# Side-chain swaps in a minibinder against an IraD/Gp25-like protein

The site on this bacterial IraD/Gp25-like domain-containing protein mixes hydrophobic and charged residues across strands, helices and loops. A binder must cover the nonpolar surface while finding partners for the polar groups it takes away from water.

Target sequence: MPSKMNRAWRFDHPDIGNQGAGTGFYVEPNGKIAMISGRAAIRQSIVLLMSTTPGERVMRPKYGCNLHQLAFLPNDATTHGLAMHYVRTALEQWEPRIDIIHIDANANAGDSSLMDITLEYRIRKLKQEEQLIIAYHLMGAEI

Starting minibinder, 63 residues: MSEEKLKKELLKLVRKAHEKGRNVLIMVPGFVQYAPLSKGDKKKLKEVEKELEEFVEEVFKAQ

In silico complex, binder last:
């Protein structure tokens, strides 16, 4: 059994190496490579995009999402508006396979340091709707 | 924020998302975790809860 430090859900970036756009691989905690297709590949592309800060990819310096700029800001309507804007902007620029149905952002009812971003999207080729909740921690864990 | 408080709030979110059949992306500065959930899949939910608890522990260890 791999150690707990090796149990993570990983996404391959569509533009990195041999794992190009649309084929996404995910390495399971036990070391096996899971093949991802269709809707799962698109979900992982969205997750990767939203978790990438512009400038992190040498070959794609503009790729990413500006959510990191919200760290340590108040959990208020202005921050929520920025979050929705940053997510929409990133998806419109970098994920052409979807239509955005709805983006919403709200403070978590139980923890004022958590912002819940709800994303609803439709995959154009599959005509399927998906929902993703992003729990973004505005105050960093003790680092 | 304590490790236990963060764990509790994230578990609550995961359970709520599972009830509605939604996936969850958890972003803590320095760590990102994706939790794909199927509505009503109790086995998958239990697995995700375990992974989330381990993830939060890892976040607090990585200082």
């Amino acid at each position: 059994m791999p150690s707990k430090m090796n149990r993570a859900w990983r996404f391959d970036h569509p533009d990195i190496g041999n794992q190009g756009a649309g084929t996404g691989f995910y390495v399971e905690p036990n070391g096996k490579i899971a093949m991802i297709s269709g809707r799962a590949a698109i979900r992982q592309s969205i997750v990767l995009l939203m978790s990438t800060t512009p400038g992190e990819r040498v070959m794609r310096p503009k790729y990413g999402c500006n959510l990191h700029q919200l760290a340590f800001l108040p959990n208020d309507a202005t921050t929520h508006g920025l979050a929705m804007h940053y997510v929409r902007t990133a998806l419109e620029q970098w994920e052409p396979r979807i239509d955005i149905i709805h983006i919403d952002a709200n403070a978590n009812a139980g923890d004022s340091s958590l912002m819940d971003i709800t994303l609803e999207y439709r995959i154009r080729k599959l005509k399927q709707e998906e929902q993703l909740i992003i729990a973004y921690h505005l105050m960093g864990a003790e680092i | 924020m304590s490790e236990e408080k963060l764990k509790k709030e994230l578990l609550k979110l995961v359970r709520k998302a599972h009830e509605k059949g939604r996936n969850v992306l958890i972003m803590v500065p320095g760590f990102v975790q994706y939790a794909p959930l199927s509505k009503g899949d109790k086995k998958k939910l239990k697995e995700v809860e375990k992974e989330l608890e381990e993830f939060v522990e890892e976040v607090f260890k990585a200082q």

Every structure and binding outcome here is computed, and none is measured. Each variant is made from the best design so far, the incumbent, and compared with it. Swaps always refer to the binder. The first incumbent is the starting design, which has no reliably predicted position on the target.

1. L10G and K20Y alter the first helix and R22P a loop, at positions with no known contacts. The variant's predicted affinity is lower than the incumbent's. Its placement is also uncertain, so contacts cannot explain the result, although glycine may destabilize the helix.

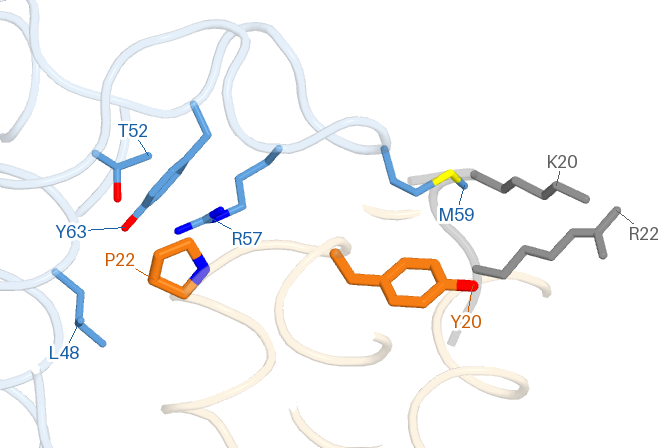
R22P and K20Y, with the old binder laid onto the new pose, show old side chains in gray, new ones in orange, and target Leu48, Arg57 and Tyr63 in blue. In every panel, a dashed line is a polar contact in that particular model; the discussion ignores those that don't recur across predictions.

2. Y34H puts a smaller, more polar ring in the second strand, where the tyrosine has no established partner. Affinity is predicted to sink below the incumbent's. No dependable binding mode emerges to show why.

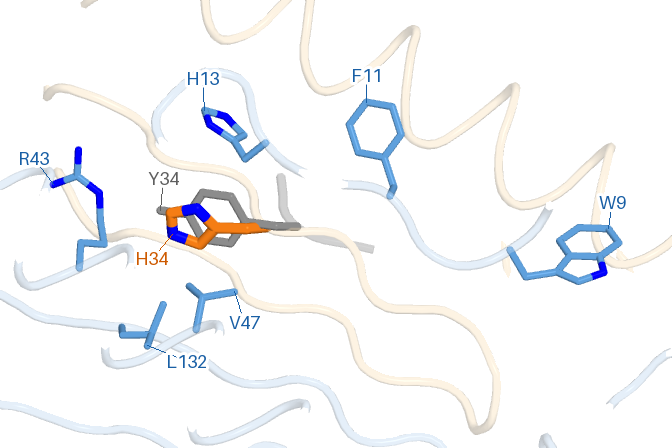
Y34H is shown with target Trp9, Phe11 and Val47.

3. V28Q, P29S and Y34M change both strands and the loop between them, again without known contacts. Modelled binding deteriorates. The complex remains unresolved, and the three effects cannot be separated.

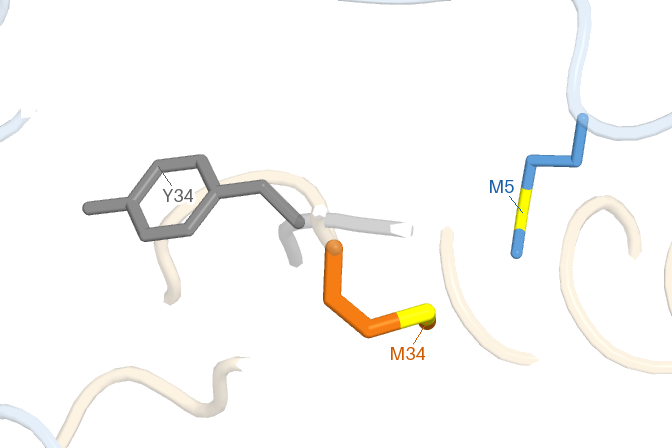
Y34M is shown with target Met5, the old binder laid onto the new pose.

4. M27G removes a first-strand side chain whose partners are undefined. Predicted target engagement is reduced. No reliable interface appears, but glycine's low preference for strands may contribute.

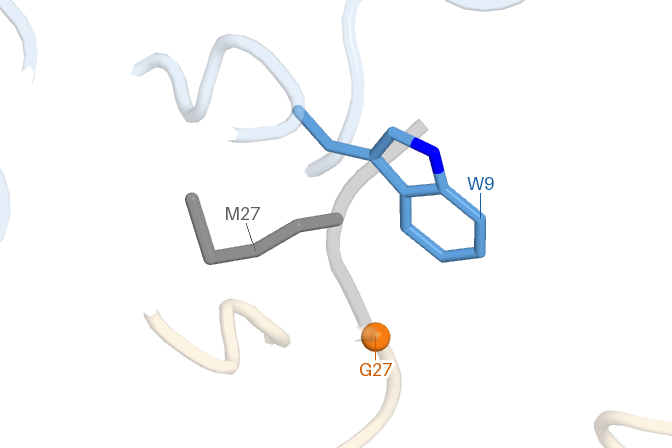
M27G is shown with target Trp9, the old binder laid onto the new pose.

5. E9S replaces a first-helix glutamate, without assigned contacts, with serine. The prediction is a large improvement on the incumbent, and the swap is carried forward. The binder now takes a well-defined position, its Ser9 lying against target Asp111 and hydrogen-bonding to it. In this sequence context, a small hydroxyl plausibly suits the acidic loop better than a carboxylate does.

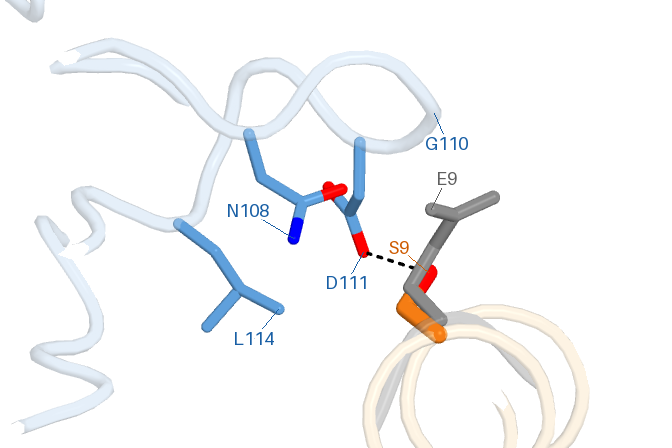
E9S is shown with target Asn108, Gly110 and Asp111.

6. K5N, G30I, V32W and Y34W come together. Binder Lys5 grazes target Gly110 and Asp111, and binder Gly30 grazes target Met5 and Asn6, while binder Val32 and Tyr34 rest on target Ser51 and Val47, respectively. Predicted affinity is far lower than the incumbent's. The defined binding mode disappears, possibly because the bulkier residues do not fit, though no single swap can be blamed.

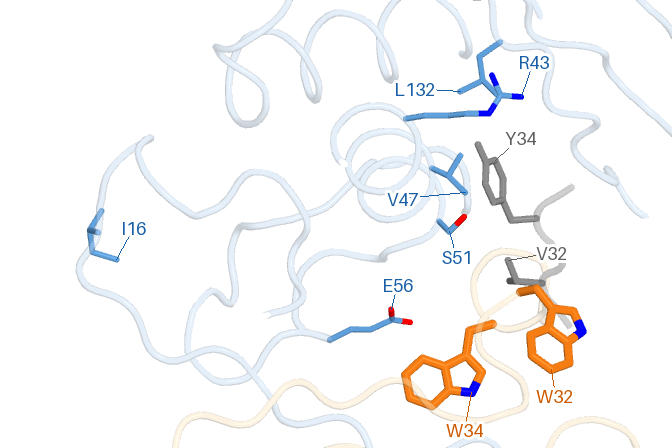
V32W and Y34W are shown with target Arg43, Val47 and Ser51.

7. F31K replaces a second-strand phenylalanine that only brushes target Asn6. Affinity is expected to fall below the incumbent's. The lysine finds no lasting partner on the target. So faint a lost contact explains little, and the ring may instead help support the binder's own fold.

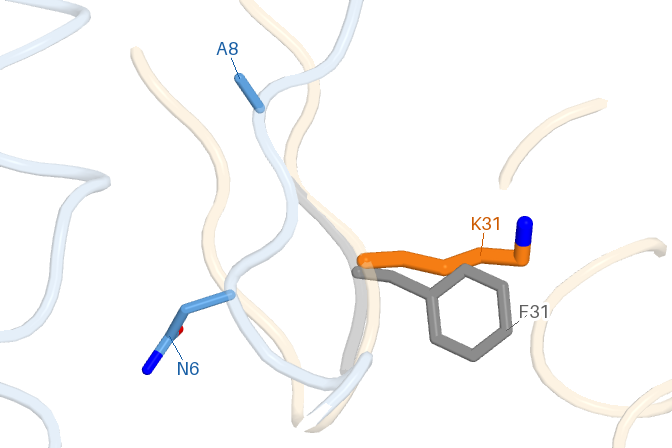
F31K is shown with target Asn6 and Ala8.

8. V24L, M27N and V28Q alter the first strand. Binder Val24 skims target Leu132 and Ile133, and binder Val28 lies against target His137. Binder Met27 contacts target Leu67, Ile134 and Tyr136 and pairs its backbone with Ala135 and His137. Predicted binding deteriorates sharply. The variant has no reliable placement, perhaps because polar amides substitute poorly for hydrophobic packing, although the swaps are not separated.

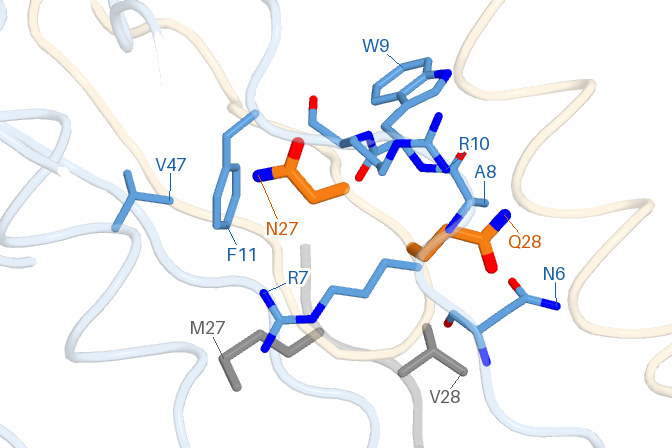
M27N and V28Q, laid onto the earlier design's pose, are shown with target Trp9, Phe11 and Val47.

9. V32T exchanges a methyl for a hydroxyl in a second-strand residue that sits against target Ser51. Computed engagement is reduced. The threonine keeps only a marginal contact with that serine, although binder Tyr34 gains one with target Arg43. Since valine and threonine have similar shapes, the position appears to prefer a nonpolar side chain.

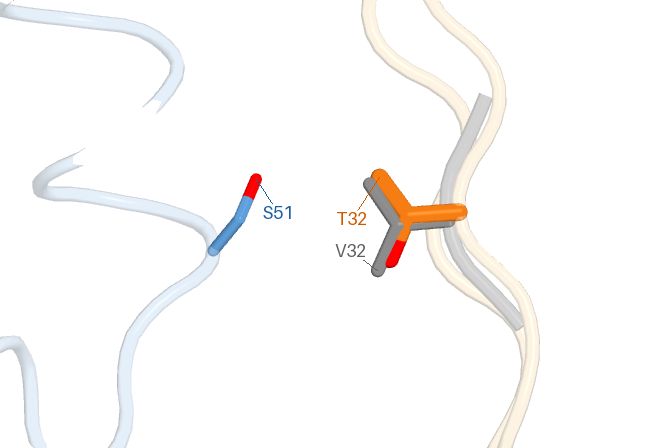
V32T is shown with target Ser51.

10. P29G replaces the proline between the binder's strands, which leans on target His137 and Met139. The variant is a predicted improvement and becomes the incumbent. The binder shifts, the glycine lightly touches target Gly140 and Ala141, and binder Leu6 leaves target Leu114. These contacts do not explain the gain, but a more flexible turn may let the strands settle better.

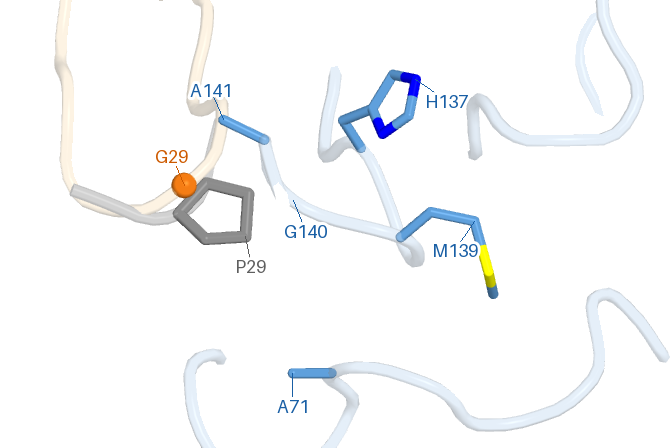
P29G is shown with target His137, Met139, Gly140 and Ala141.

11. L25Y changes a first-strand leucine that nestles among target Val47, Met50 and Ile134 and pairs its backbone with Ile133 and Ala135. Modelled affinity is far lower than the incumbent's. The binder can no longer be placed with confidence, suggesting that tyrosine is too large or too polar for this hydrophobic patch.

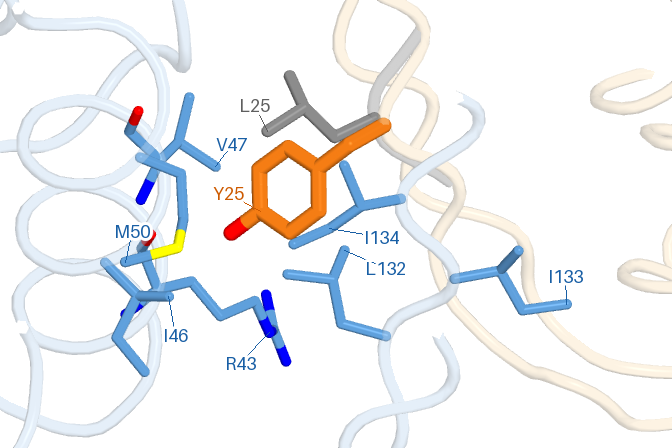
L25Y, laid onto the earlier design's pose, is shown with target Val47, Met50 and Ile134.

12. M1Q, G21N, R22G and N23Q change the amino terminus and the entry to the first strand. Binder Met1 contacts target His137 and Ala141, while binder Gly21 has no stable target partner. Binder Arg22 lies against target Gln131 and Ile133, hydrogen-bonding to the former, and binder Asn23 pairs its backbone with both. Predicted affinity rises above the incumbent's, and all four swaps are kept. Binder Gln23 retains the pairing and reaches further across the target, contacting Arg43 and Leu132 and hydrogen-bonding to Tyr121, Glu130 and the Gln131 backbone. The other new residues make little or no contact. As the binder shifts, its Leu6 meets target Leu114 and His137, its Lys5 settles on target Gly110, and its Ser9 leaves target Asp111. Glutamine's extra reach is a plausible cause, but it is not tested alone.

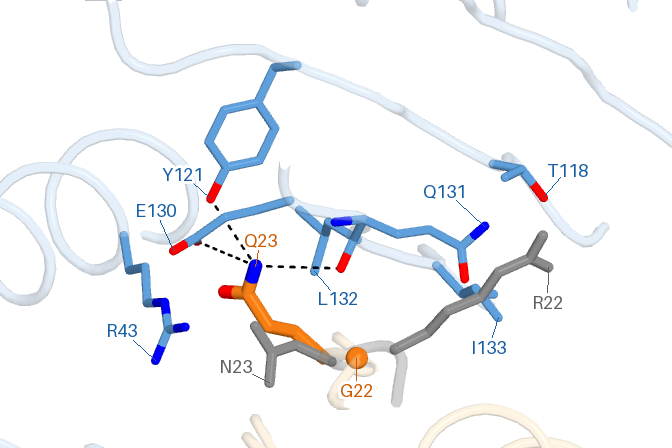
N23Q and R22G are shown with target Arg43, Tyr121, Glu130 and Gln131.

13. K5S shortens a first-helix lysine that lies along target Gly110 and Asp111. Binding is predicted to deteriorate. The serine hydrogen-bonds to the backbone of target Gly110, but the binder moves and its Pro36 loses target Asp12. The new bond may not repay the lost packing.

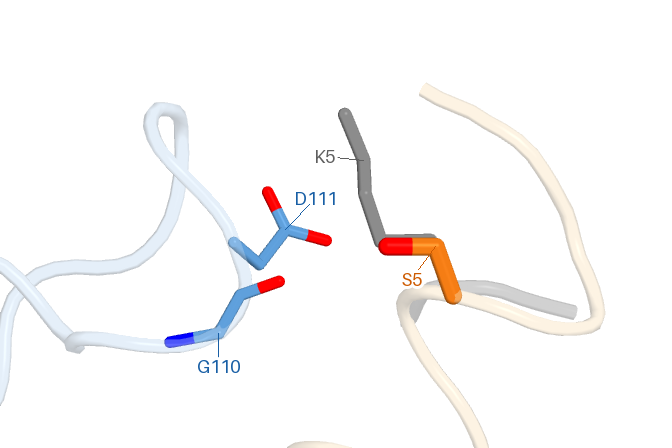
K5S is shown with target Gly110 and Asp111.

14. K5Y, L6H, L25I and M27I span the first helix and strand. Binder Lys5 contacts target Gly110 and Asp111, and binder Leu6 contacts target Leu114 and His137. Binder Leu25 and Met27 pair with the target strand and together cover its Ile134 and Tyr136, along with target Met50. Predicted engagement is greatly reduced, and no clear binding mode survives. Isoleucine's branching near the backbone or the new rings on the helix may spoil the fit.

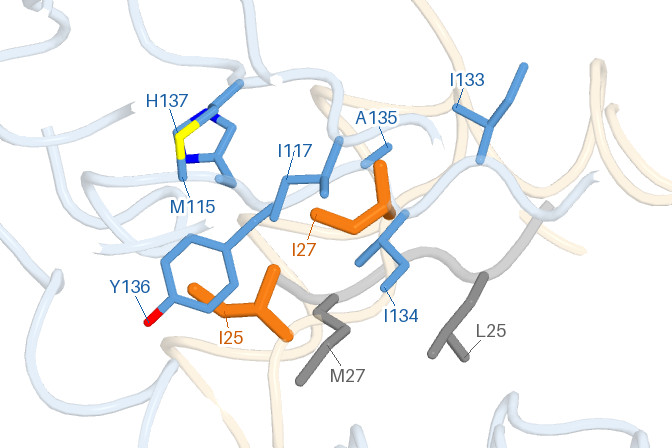
M27I and L25I, laid onto the earlier design's pose, are shown with target Ile134, Ala135 and Tyr136.

15. K5E, S9E and Q33F add two acids and an aromatic ring. Beforehand, binder Lys5 contacts target Gly110 and Asp111, binder Ser9 hydrogen-bonds to target Asn108, and binder Gln33 skims target Ala8, Trp9 and Arg10. The computed result is an improvement, and all three swaps are carried forward. Binder Phe33 rests on target Arg10, binder Glu9 lies against target Asn108 and Gly110, and binder Glu5 just reaches that glycine. Binder Lys16 gains target Ile133, while binder Gln23 loses its bond to target Glu130. A cation–π interaction with the arginine may help, though no swap is isolated. Glutamate's return at position 9 suggests that its earlier disadvantage depends on context or is outweighed here.

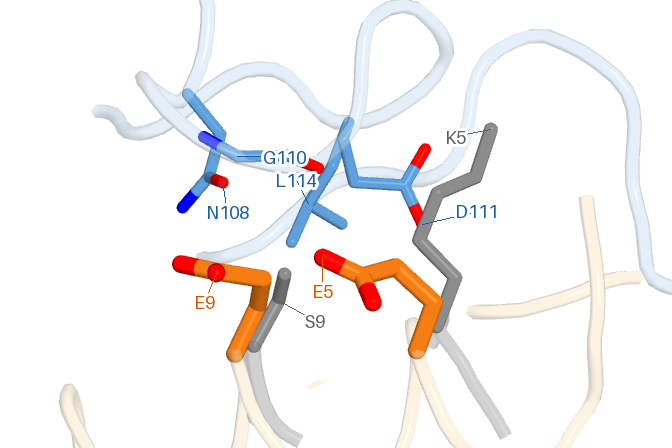
S9E and K5E are shown with target Asn108, Gly110 and Asp111.

16. L25V, V28Q, G30Y and V32Q alter both strands and their turn. Binder Leu25 covers target Met50 and Ile134, binder Val28 meets target His137, Gly140 and Ala141, and binder Gly30 brushes target Ala8. Binder Val32 contacts target Trp9 and Ser51 and pairs its backbone with Ala8 and Arg10. Predicted affinity is far lower than the incumbent's. The placement becomes uncertain, plausibly because both strands lose nonpolar packing while the turn loses flexibility.

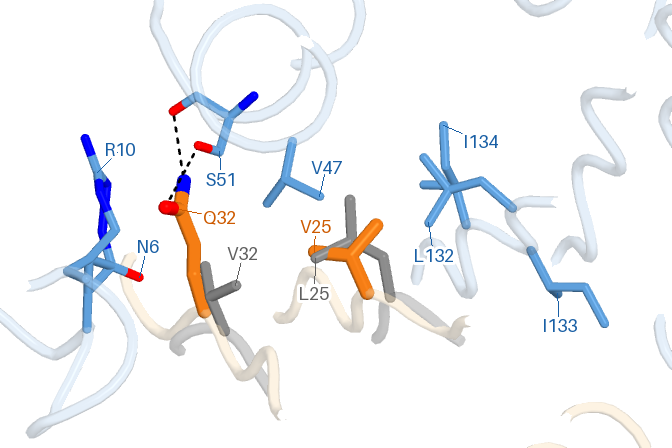
L25V and V32Q are shown with target Arg10, Val47, Ser51 and Ile134.

The best design overall is variant 15, whose predicted binding is far better than the starting design's and whose interface is modelled with confidence. It carries M1Q, K5E, G21N, R22G, N23Q, P29G and Q33F, with position 9 back at glutamate.

Final sequence: QSEEELKKELLKLVRKAHEKNGQVLIMVGGFVFYAPLSKGDKKKLKEVEKELEEFVEEVFKAQ

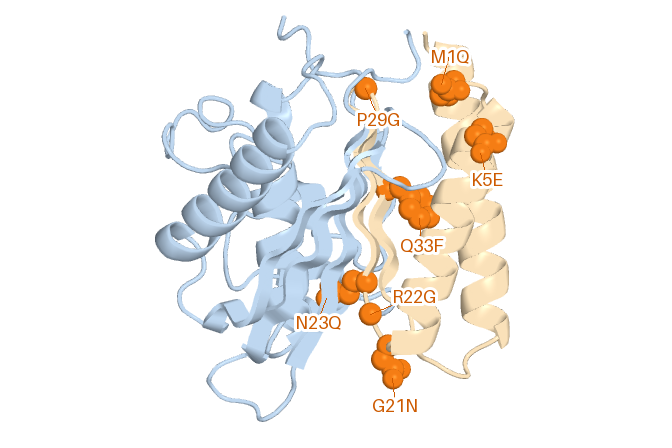
The final complex shows the target in pale blue, the binder in pale orange, and side chains that differ from the start as orange spheres.

The predictions favor a binder that pairs its backbone with two target strands. Binder positions 23, 25 and 27 run along target Gln131 to His137, and binder positions 32 and 34 along target Ala8 to Arg10. The favored side chains are a long hydrogen-bonding amide at 23, leucine at 25, flexible hydrophobic methionine at 27, compact valines at 28 and 32, and aromatic rings at 31, 33 and 34, with glycine at 29 in the turn. Support for positions 23, 28 and 33 comes only from combined swaps.

Around this core, binder Leu6, Leu10 and Leu13 together cover target Leu114 and Ile133, while binder Lys44 and Glu58 form salt bridges with target Asp12 and Arg10, respectively. The predictions disfavor tyrosine at binder position 25, lysine at 31, threonine at 32 and serine at 5, as well as combined swaps that make the hydrophobic strand positions bulkier, more polar or differently branched.